Mutating a nanobody against an archaeal ACT domain-containing protein

The starting design was a 116-residue nanobody set against an ACT domain-containing protein from a Micrarchaeota archaeon. All structures and binding effects described here were computed rather than measured, and they may be mistaken. Residues are numbered sequentially along each chain, not by an antibody scheme.

Target: MDKVRKEKELVVVSENKVGVLHEISYRLSKAGINIDSIFAYVSDWEAVFRLVTTDHDTARRELIKIPYIKSIDSKEIVVIRMEDKPGSLANLMERLRRLNVDIETTYIIYRDGKYTDVALQPSEISADALLNLLKNNLK

Starting nanobody: EVQLVESGGGLVQAGGSLRLSCAASGSIISLGKVGWYRQAPGKQRVVVASIYEEDITGYSNSVKGRFTISRDNAKNTVYLQMNSLKPEDTAVYYCWLFQRRSGDYWGQGTQVTVSS

In silico complex, binder last:
């Protein structure tokens, strides 16, 4: 049976300059915080980092101290654990389609050969609403 | 719309002190991060200090221990206390405010000149 839970994601907006990711990782390392998932992109001349970490609140407090980080938002996301096999993601996406759920962001945050954890950020509904929909439609 | 006006710049001897002020006005709903940047002649504008909420501060390595950022929310004013000034601190200092929805706001800048 798949496990569905809420997690928190940091959305870090910074100046687009060399060395930002190094400073982020260094600060988190000094605080004893592991990064479970990270990806970065440029938007409107800014660098944006999306992080899932082992200690969300401490990570937020440490990273906002970096002077060229402009803002850090906390976003609730839903994480669903499913079998790590061909077709599992397609089945998940078909369930979301049938439920008329639009997903703004999705990515894989964990994979170990037996299970895959997929992060979902809905576009129109709350993370709580998505969590309940997925829990109510598990068999 | 947010407007930022700096004051307190000037000429000072090395080792001296200055206090910069930044008065914020306009549609300030909730101050996110506020700070000070500086631009030395021929160089890029770089962050010097920032403050988030009332007490979460950050400093560049070049000013840490010498500069102190603070804010007075009743006056919508951000301060930069600059102690132990060095000639390398000579620059135009800009007040900066970031709002997620509307982006960056900048003041006009105030000149700080530190003589040796």
């Amino acid at each position: 049976m798949d496990k569905v839970r809420k997690e928190k994601e940091l959305v870090v907006v910074s100046e687009n300059k060399v060395g930002v990711l190094h400073e982020i990782s260094y600060r988190l390392s000094k605080a004893g915080i592991n990064i479970d998932s990270i990806f970065a992109y440029v938007s409107d001349w800014e660098a944006v980092f999306r992080l899932v970490t082992t200690d969300h609140d401490t990570a937020r407090r440490e990273l906002i101290k970096i002077p060229y980080i402009k803002s850090i938002d906390s976003k609730e996301i839903v994480v669903i654990r499913m079998e790590d096999k061909p077709g599992s993601l397609a089945n998940l996406m078909e369930r979301l389609r049938r439920l008329n759920v639009d997903i703004e962001t999705t990515y894989i945050i964990y994979r170990d050969g037996k299970y895959t954890d997929v992060a979902l950020q809905p576009s129109e509904i709350s993370a709580d609403a998505l969590l309940n929909l997925l829990k109510n439609n598990l068999k | 719309e947010v407007q930022l006006v700096e004051s307190g710049g000037g000429l000072v001897q090395a080792g001296g002190s200055l206090r910069l002020s930044c008065a914020a006005s306009g549609s300030i709903i909730s101050l996110g991060k506020v700070g000070w940047y500086r631009q030395a002649p021929g160089k890029q504008r770089v962050v010097v200090a920032s403050i988030y909420e009332e007490d979460i501060t950050g400093y560049s390595n070049s000013v840490k221990g010498r500069f102190t950022i603070s804010r007075d929310n009743a006056k919508n004013t951000v301060y930069l206390q600059m102690n132990s000034l060095k000639p390398e601190d000579t620059a135009v200092y800009y007040c900066w405010l970031f709002q997620r929805r509307s982006g960056d706001y900048w003041g006009q800048g105030t000149q700080v000149t530190v003589s040796s």

The nanobody sat over a stretch of the target running from a helix (R60 to K65) through a loop (I66 to I69) into a strand (K70 to D73). Its CDR1 residue K33 hydrogen-bonded to the backbone where helix turns into loop, and Y52 of CDR2 lay against the helix. CDR3 covered the strand with W96 and F98, while its R100 and D104 formed salt bridges with target D73 and K70, respectively. From the framework, Y37 hydrogen-bonded to target E15, and V47 rested on target P67 and Y68. Each candidate was made from the best design up to that point, the parent sequence, and compared with it.

1. The first candidate was K33L+Y52F. Binder K33 had hydrogen-bonded to the backbone of target I64, I66 and I69 and lain against I64 and K70, while binder Y52 had contacted target R60 and I64, with a hydrogen bond to R60. The pair was predicted to be highly unfavorable for binding, and no reliable pose emerged. Both replacements remove a polar tip, and leucine cannot donate side-chain hydrogen bonds to backbone carbonyls as lysine does. This candidate alone could not apportion the loss.

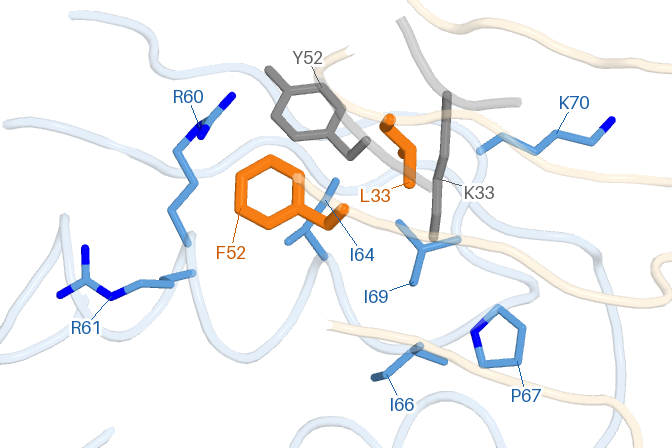
K33L+Y52F near target R60, I64, I66, I69 and K70, with old side chains in gray, new ones in orange and target residues in blue. Throughout, dashed lines are the polar contacts of just the one model drawn; the description keeps to bonds found in a majority of the models.

2. Y59G removed a CDR2 aromatic ring that had only grazed target K65 and P67. Given this mutation, the nanobody was expected to bind much worse, and it could not be placed on the target with any certainty. Such light contacts hardly explain the effect. The tyrosine may have supported the nanobody's own structure, which a flexible glycine would do poorly.

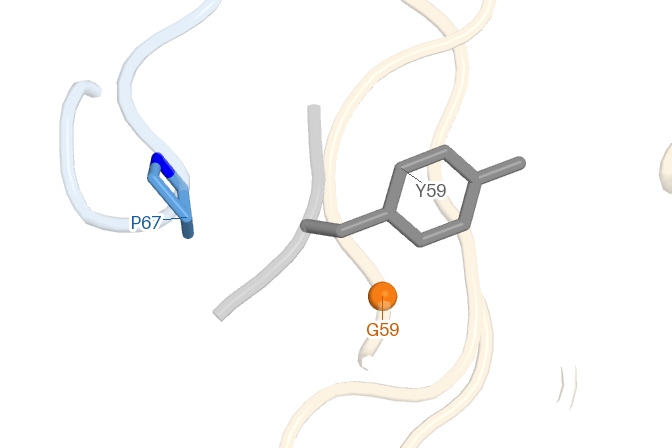
Y59G beside target P67.

3. D55G changed a CDR2 residue that had no persistent contact with the target. Carrying it, the nanobody was predicted to be a weaker binder than the parent sequence. The glycine made no lasting contact either, so the interface offered no explanation, though a looser CDR2 loop is one possibility.

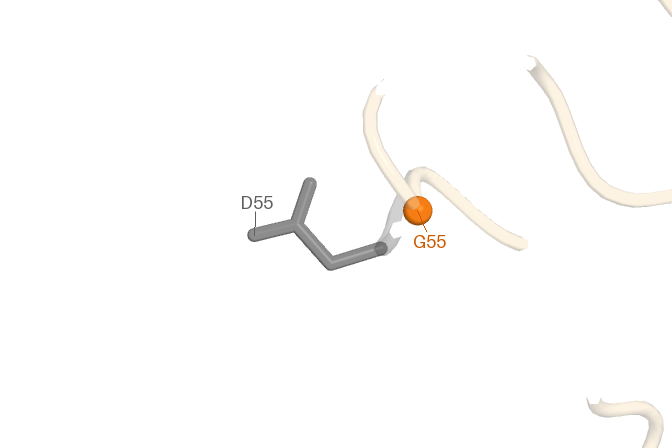
D55G, with no target residue near enough to be drawn.

4. Y52F, now alone, removed the hydroxyl from the ring that had hydrogen-bonded to target R60 and leaned on R60 and I64. It was computed to be neutral for binding and was not kept. The phenylalanine stayed on I64 but lost R60, which formed a salt bridge with binder E53 instead. Binder K33 also gained contact with target I69 and a main-chain hydrogen bond with K70. The hydroxyl thus seemed dispensable, pointing to K33L as the main liability in candidate 1.

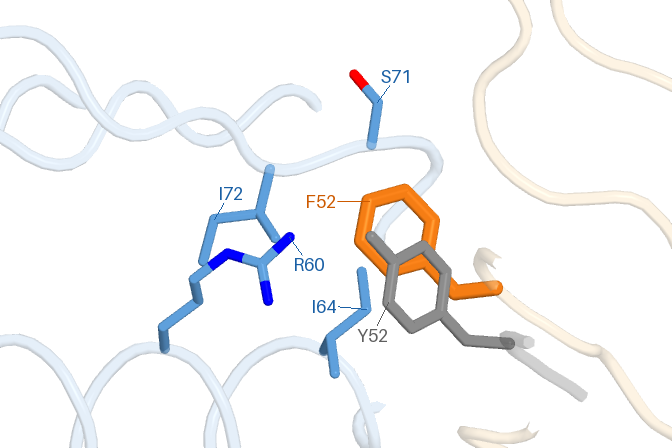
Y52F with target R60, I64, S71 and I72.

5. R100S+D104N neutralized two CDR3 charges. Binder R100 had lain against target D73 in a salt bridge, and binder D104 had paired with target K70 while sitting near the like-charged E46. With these mutations, the model suggested, the nanobody would bind worse. S100 only brushed D73, and N104 scarcely reached E46 and K70. Losing the salt bridges probably outweighed any relief from repulsion, although the two mutations could not be weighed separately.

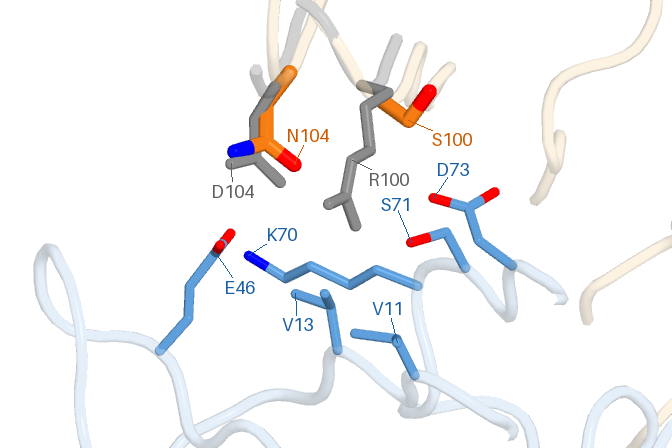
R100S+D104N with target E46, K70, S71 and D73.

6. I29L+F98Y combined a change in CDR1, where I29 had made no consistent target contact, with one in CDR3, where F98 had rested on target K70 and S71. This candidate was predicted to be a stronger binder and became the parent sequence. Y98 kept the ring's contacts and also reached target E46, hydrogen-bonding to it, while L29 stayed out of the interface. A hydroxyl meeting a nearby carboxylate is a plausible source of the gain, but neither mutation was tried alone.

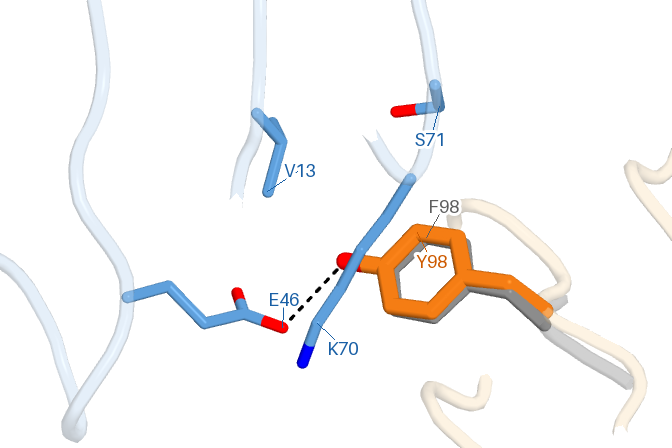
F98Y among target V13, E46, K70 and S71.

7. K33T+G58Q shortened the lysine that bonded to the backbone of target I64, I66 and I69, and added a side chain to a CDR2 glycine that skimmed target K65 and P67. The combination was computed to be strongly unfavorable for binding, with no dependable pose. Threonine is probably too short to reach those backbone groups, and glutamine may have crowded the spot the glycine had occupied. Either or both could have been responsible.

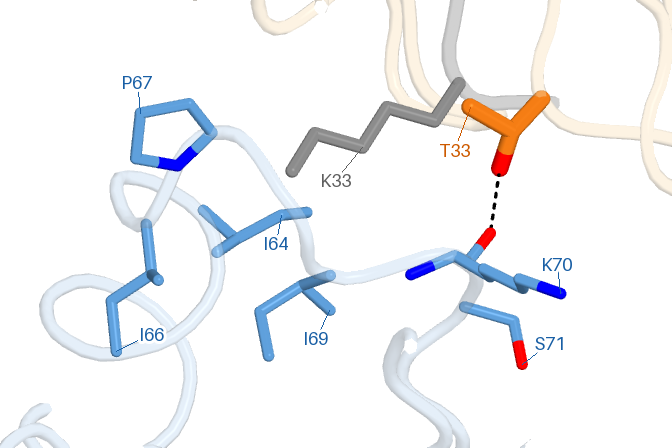
K33T with target I64, I66, P67, I69 and K70.

8. R100K exchanged one positive side chain for another at the salt bridge with target D73, where the arginine had also come close to the positive target K75. The nanobody was expected to bind no differently, and the parent sequence stood. Lysine preserved both the contact and the salt bridge with D73, suggesting that a long, positive side chain was enough here.

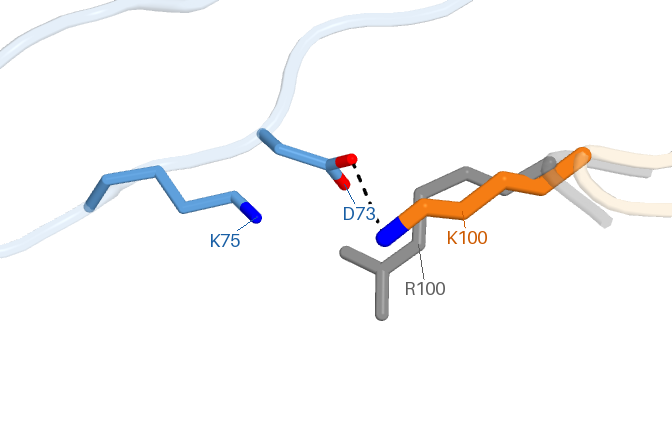
R100K near target D73 and K75.

9. W96Y put a smaller aromatic in place of the CDR3 tryptophan that lay against target K70. The resulting nanobody was predicted to bind about as well as the parent sequence and was not adopted. Y96 made only glancing contact with K70, while binder K33 gained a main-chain hydrogen bond to that residue. Either the full tryptophan contact mattered little or the new bond made up for it.

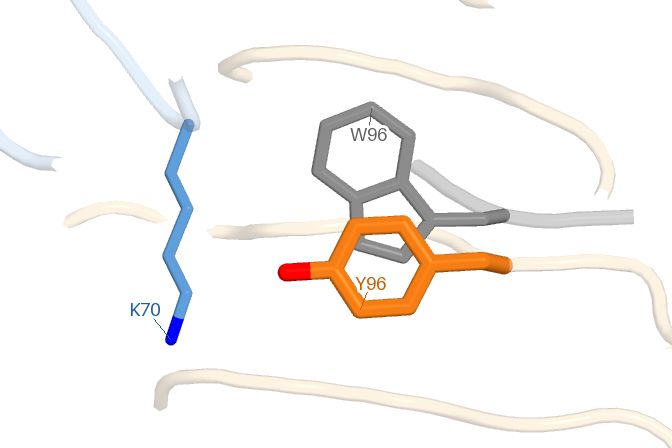
W96Y beside target K70.

10. K33Q+G58F again replaced the binder lysine bonded to the backbone of target I64, I66 and I69, along with the glycine lightly touching target K65 and P67. The prediction was that this was very unfavorable for binding, and no trustworthy pose was found. Glutamine can donate hydrogen bonds but lacks lysine's charge and reach, and phenylalanine needs far more room than glycine. Every candidate lacking K33 had now fared very badly, consistent with an anchoring role, though each had carried a second mutation.

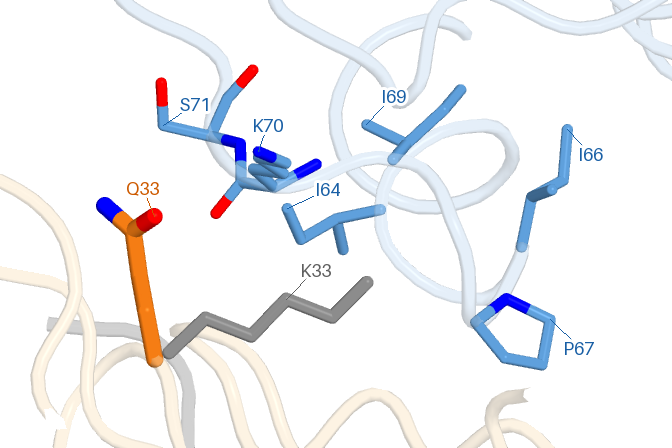
K33Q laid onto the parent sequence's pose, with target I64, I66, P67, I69 and K70.

11. S50E placed a longer, acidic side chain at a CDR2 position that had just grazed target K65 and P67. Given this mutation, the nanobody was expected to bind far worse, and its placement on the target became uncertain. There was probably too little room for glutamate, and burying its charge beside a proline and the loop's backbone carbonyls would be costly.

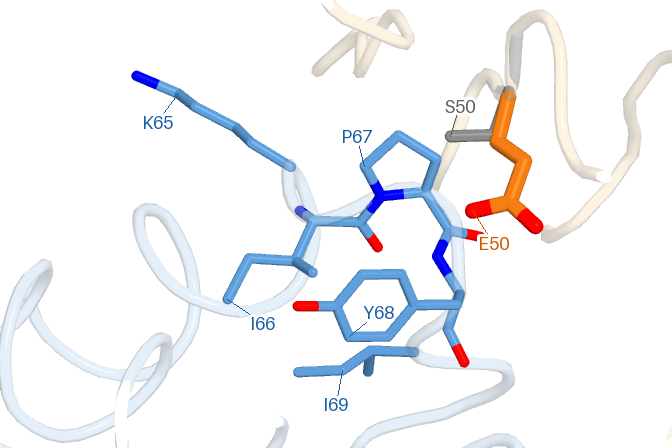
S50E laid onto the parent sequence's pose, with the target stretch from K65 to I69.

12. Y52D replaced the CDR2 tyrosine, which in the current parent sequence contacted only target I64. Carrying it, the nanobody was predicted to be a stronger binder, and this became the new parent sequence. D52 stayed against I64 and formed a salt bridge with target R60. Binder E54 also paired with R60, and binder R100 gained a hydrogen bond to the backbone of target I72. Since phenylalanine here had been neutral, the benefit probably came from giving the arginine a complementary charge, perhaps helped by the smaller side chain.

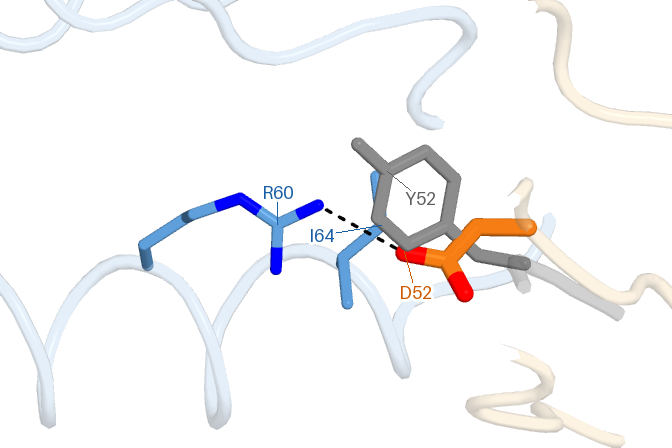
Y52D with target R60 and I64.

13. S50G removed the serine side chain, which by now rested on target P67. The mutation was computed to be neutral for binding and was left out. Glycine made no sustained target contact, so the serine's contact apparently contributed little. Taken with S50E, this suggested a position that could lose a side chain more easily than accept a large, charged one.

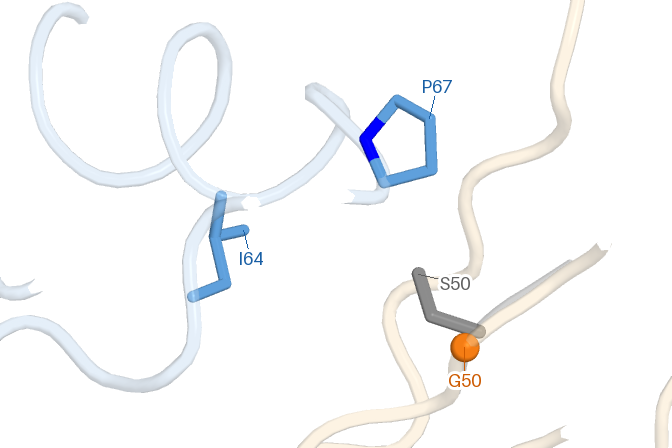
S50G near target I64 and P67.

14. E53Q+R100K altered a CDR2 glutamate with no stable target contact and the CDR3 arginine that touched target S71, bonded to the I72 backbone and paired with D73. The nanobody was expected to bind much as before, so neither mutation was carried forward. Q53 remained out of contact. K100 lost S71 and I72 and sat near the like-charged target K75, but it kept the D73 salt bridge, which again seemed to be the contact that counted.

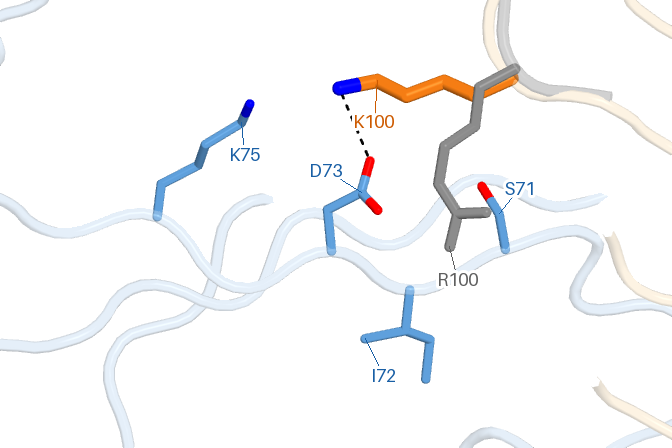
R100K with target S71, I72, D73 and K75.

15. S50P+Y59H changed the binder serine resting on target P67 and the tyrosine lightly touching target K65 and P67. This candidate was predicted to be a weaker binder than the parent sequence and was dropped. P50 still lay against P67, H59 brushed only P67, and binder K33 gained contact with target I69 and a main-chain hydrogen bond with K70. These contacts did not account for the decline. Proline may have strained the nanobody's strand, or histidine may have given less structural support than tyrosine.

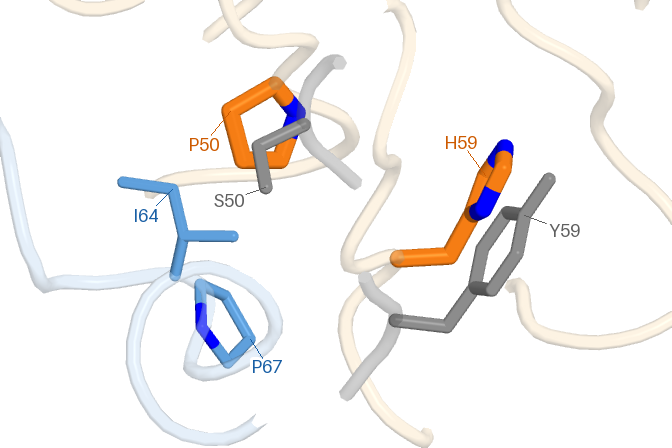
S50P+Y59H near target I64 and P67.

The best design was candidate 12, carrying I29L+Y52D+F98Y. It was predicted to bind far better than the starting design, although its modelled interface was only moderately certain.

Final nanobody: EVQLVESGGGLVQAGGSLRLSCAASGSILSLGKVGWYRQAPGKQRVVVASIDEEDITGYSNSVKGRFTISRDNAKNTVYLQMNSLKPEDTAVYYCWLYQRRSGDYWGQGTQVTVSS

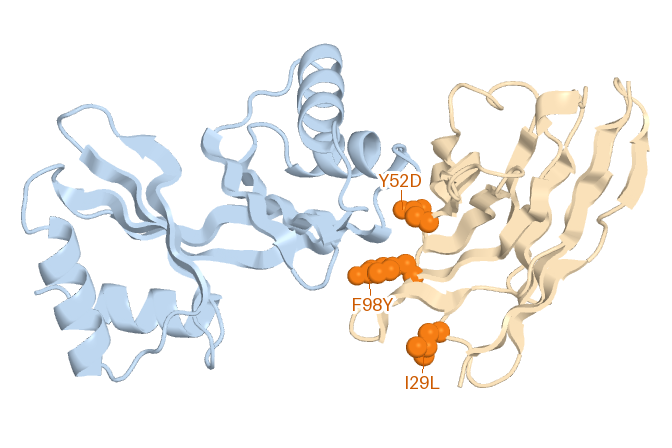
The final complex, with the target in pale blue, the nanobody in pale orange and the side chains that differ from the start as orange spheres.

For this target, the predictions favored a lysine at binder position 33, reaching the backbone of target I64, I66 and I69, with complementary charges on either side. At the helix, they preferred aspartate to an aromatic at binder position 52, joining E54 in pairing with target R60. Along the strand, they favored arginine or lysine at binder position 100 for target D73 and an acid at 104 for target K70, though the acid was never tested alone. Tyrosine at binder position 98 appeared well suited to target E46, and either tryptophan or tyrosine served at 96. Binder Y37 on target E15, V47 on P67 and Y68, and I56 on the helix completed the interface but were never varied.

The predictions argued against glutamate at binder position 50, where serine or glycine sufficed, and against glycine at 55 or 59, despite how little those positions touched the target. On the less direct evidence of paired mutations, they also discouraged replacing K33, enlarging G58, neutralizing R100 and D104 together, or combining proline at 50 with histidine at 59.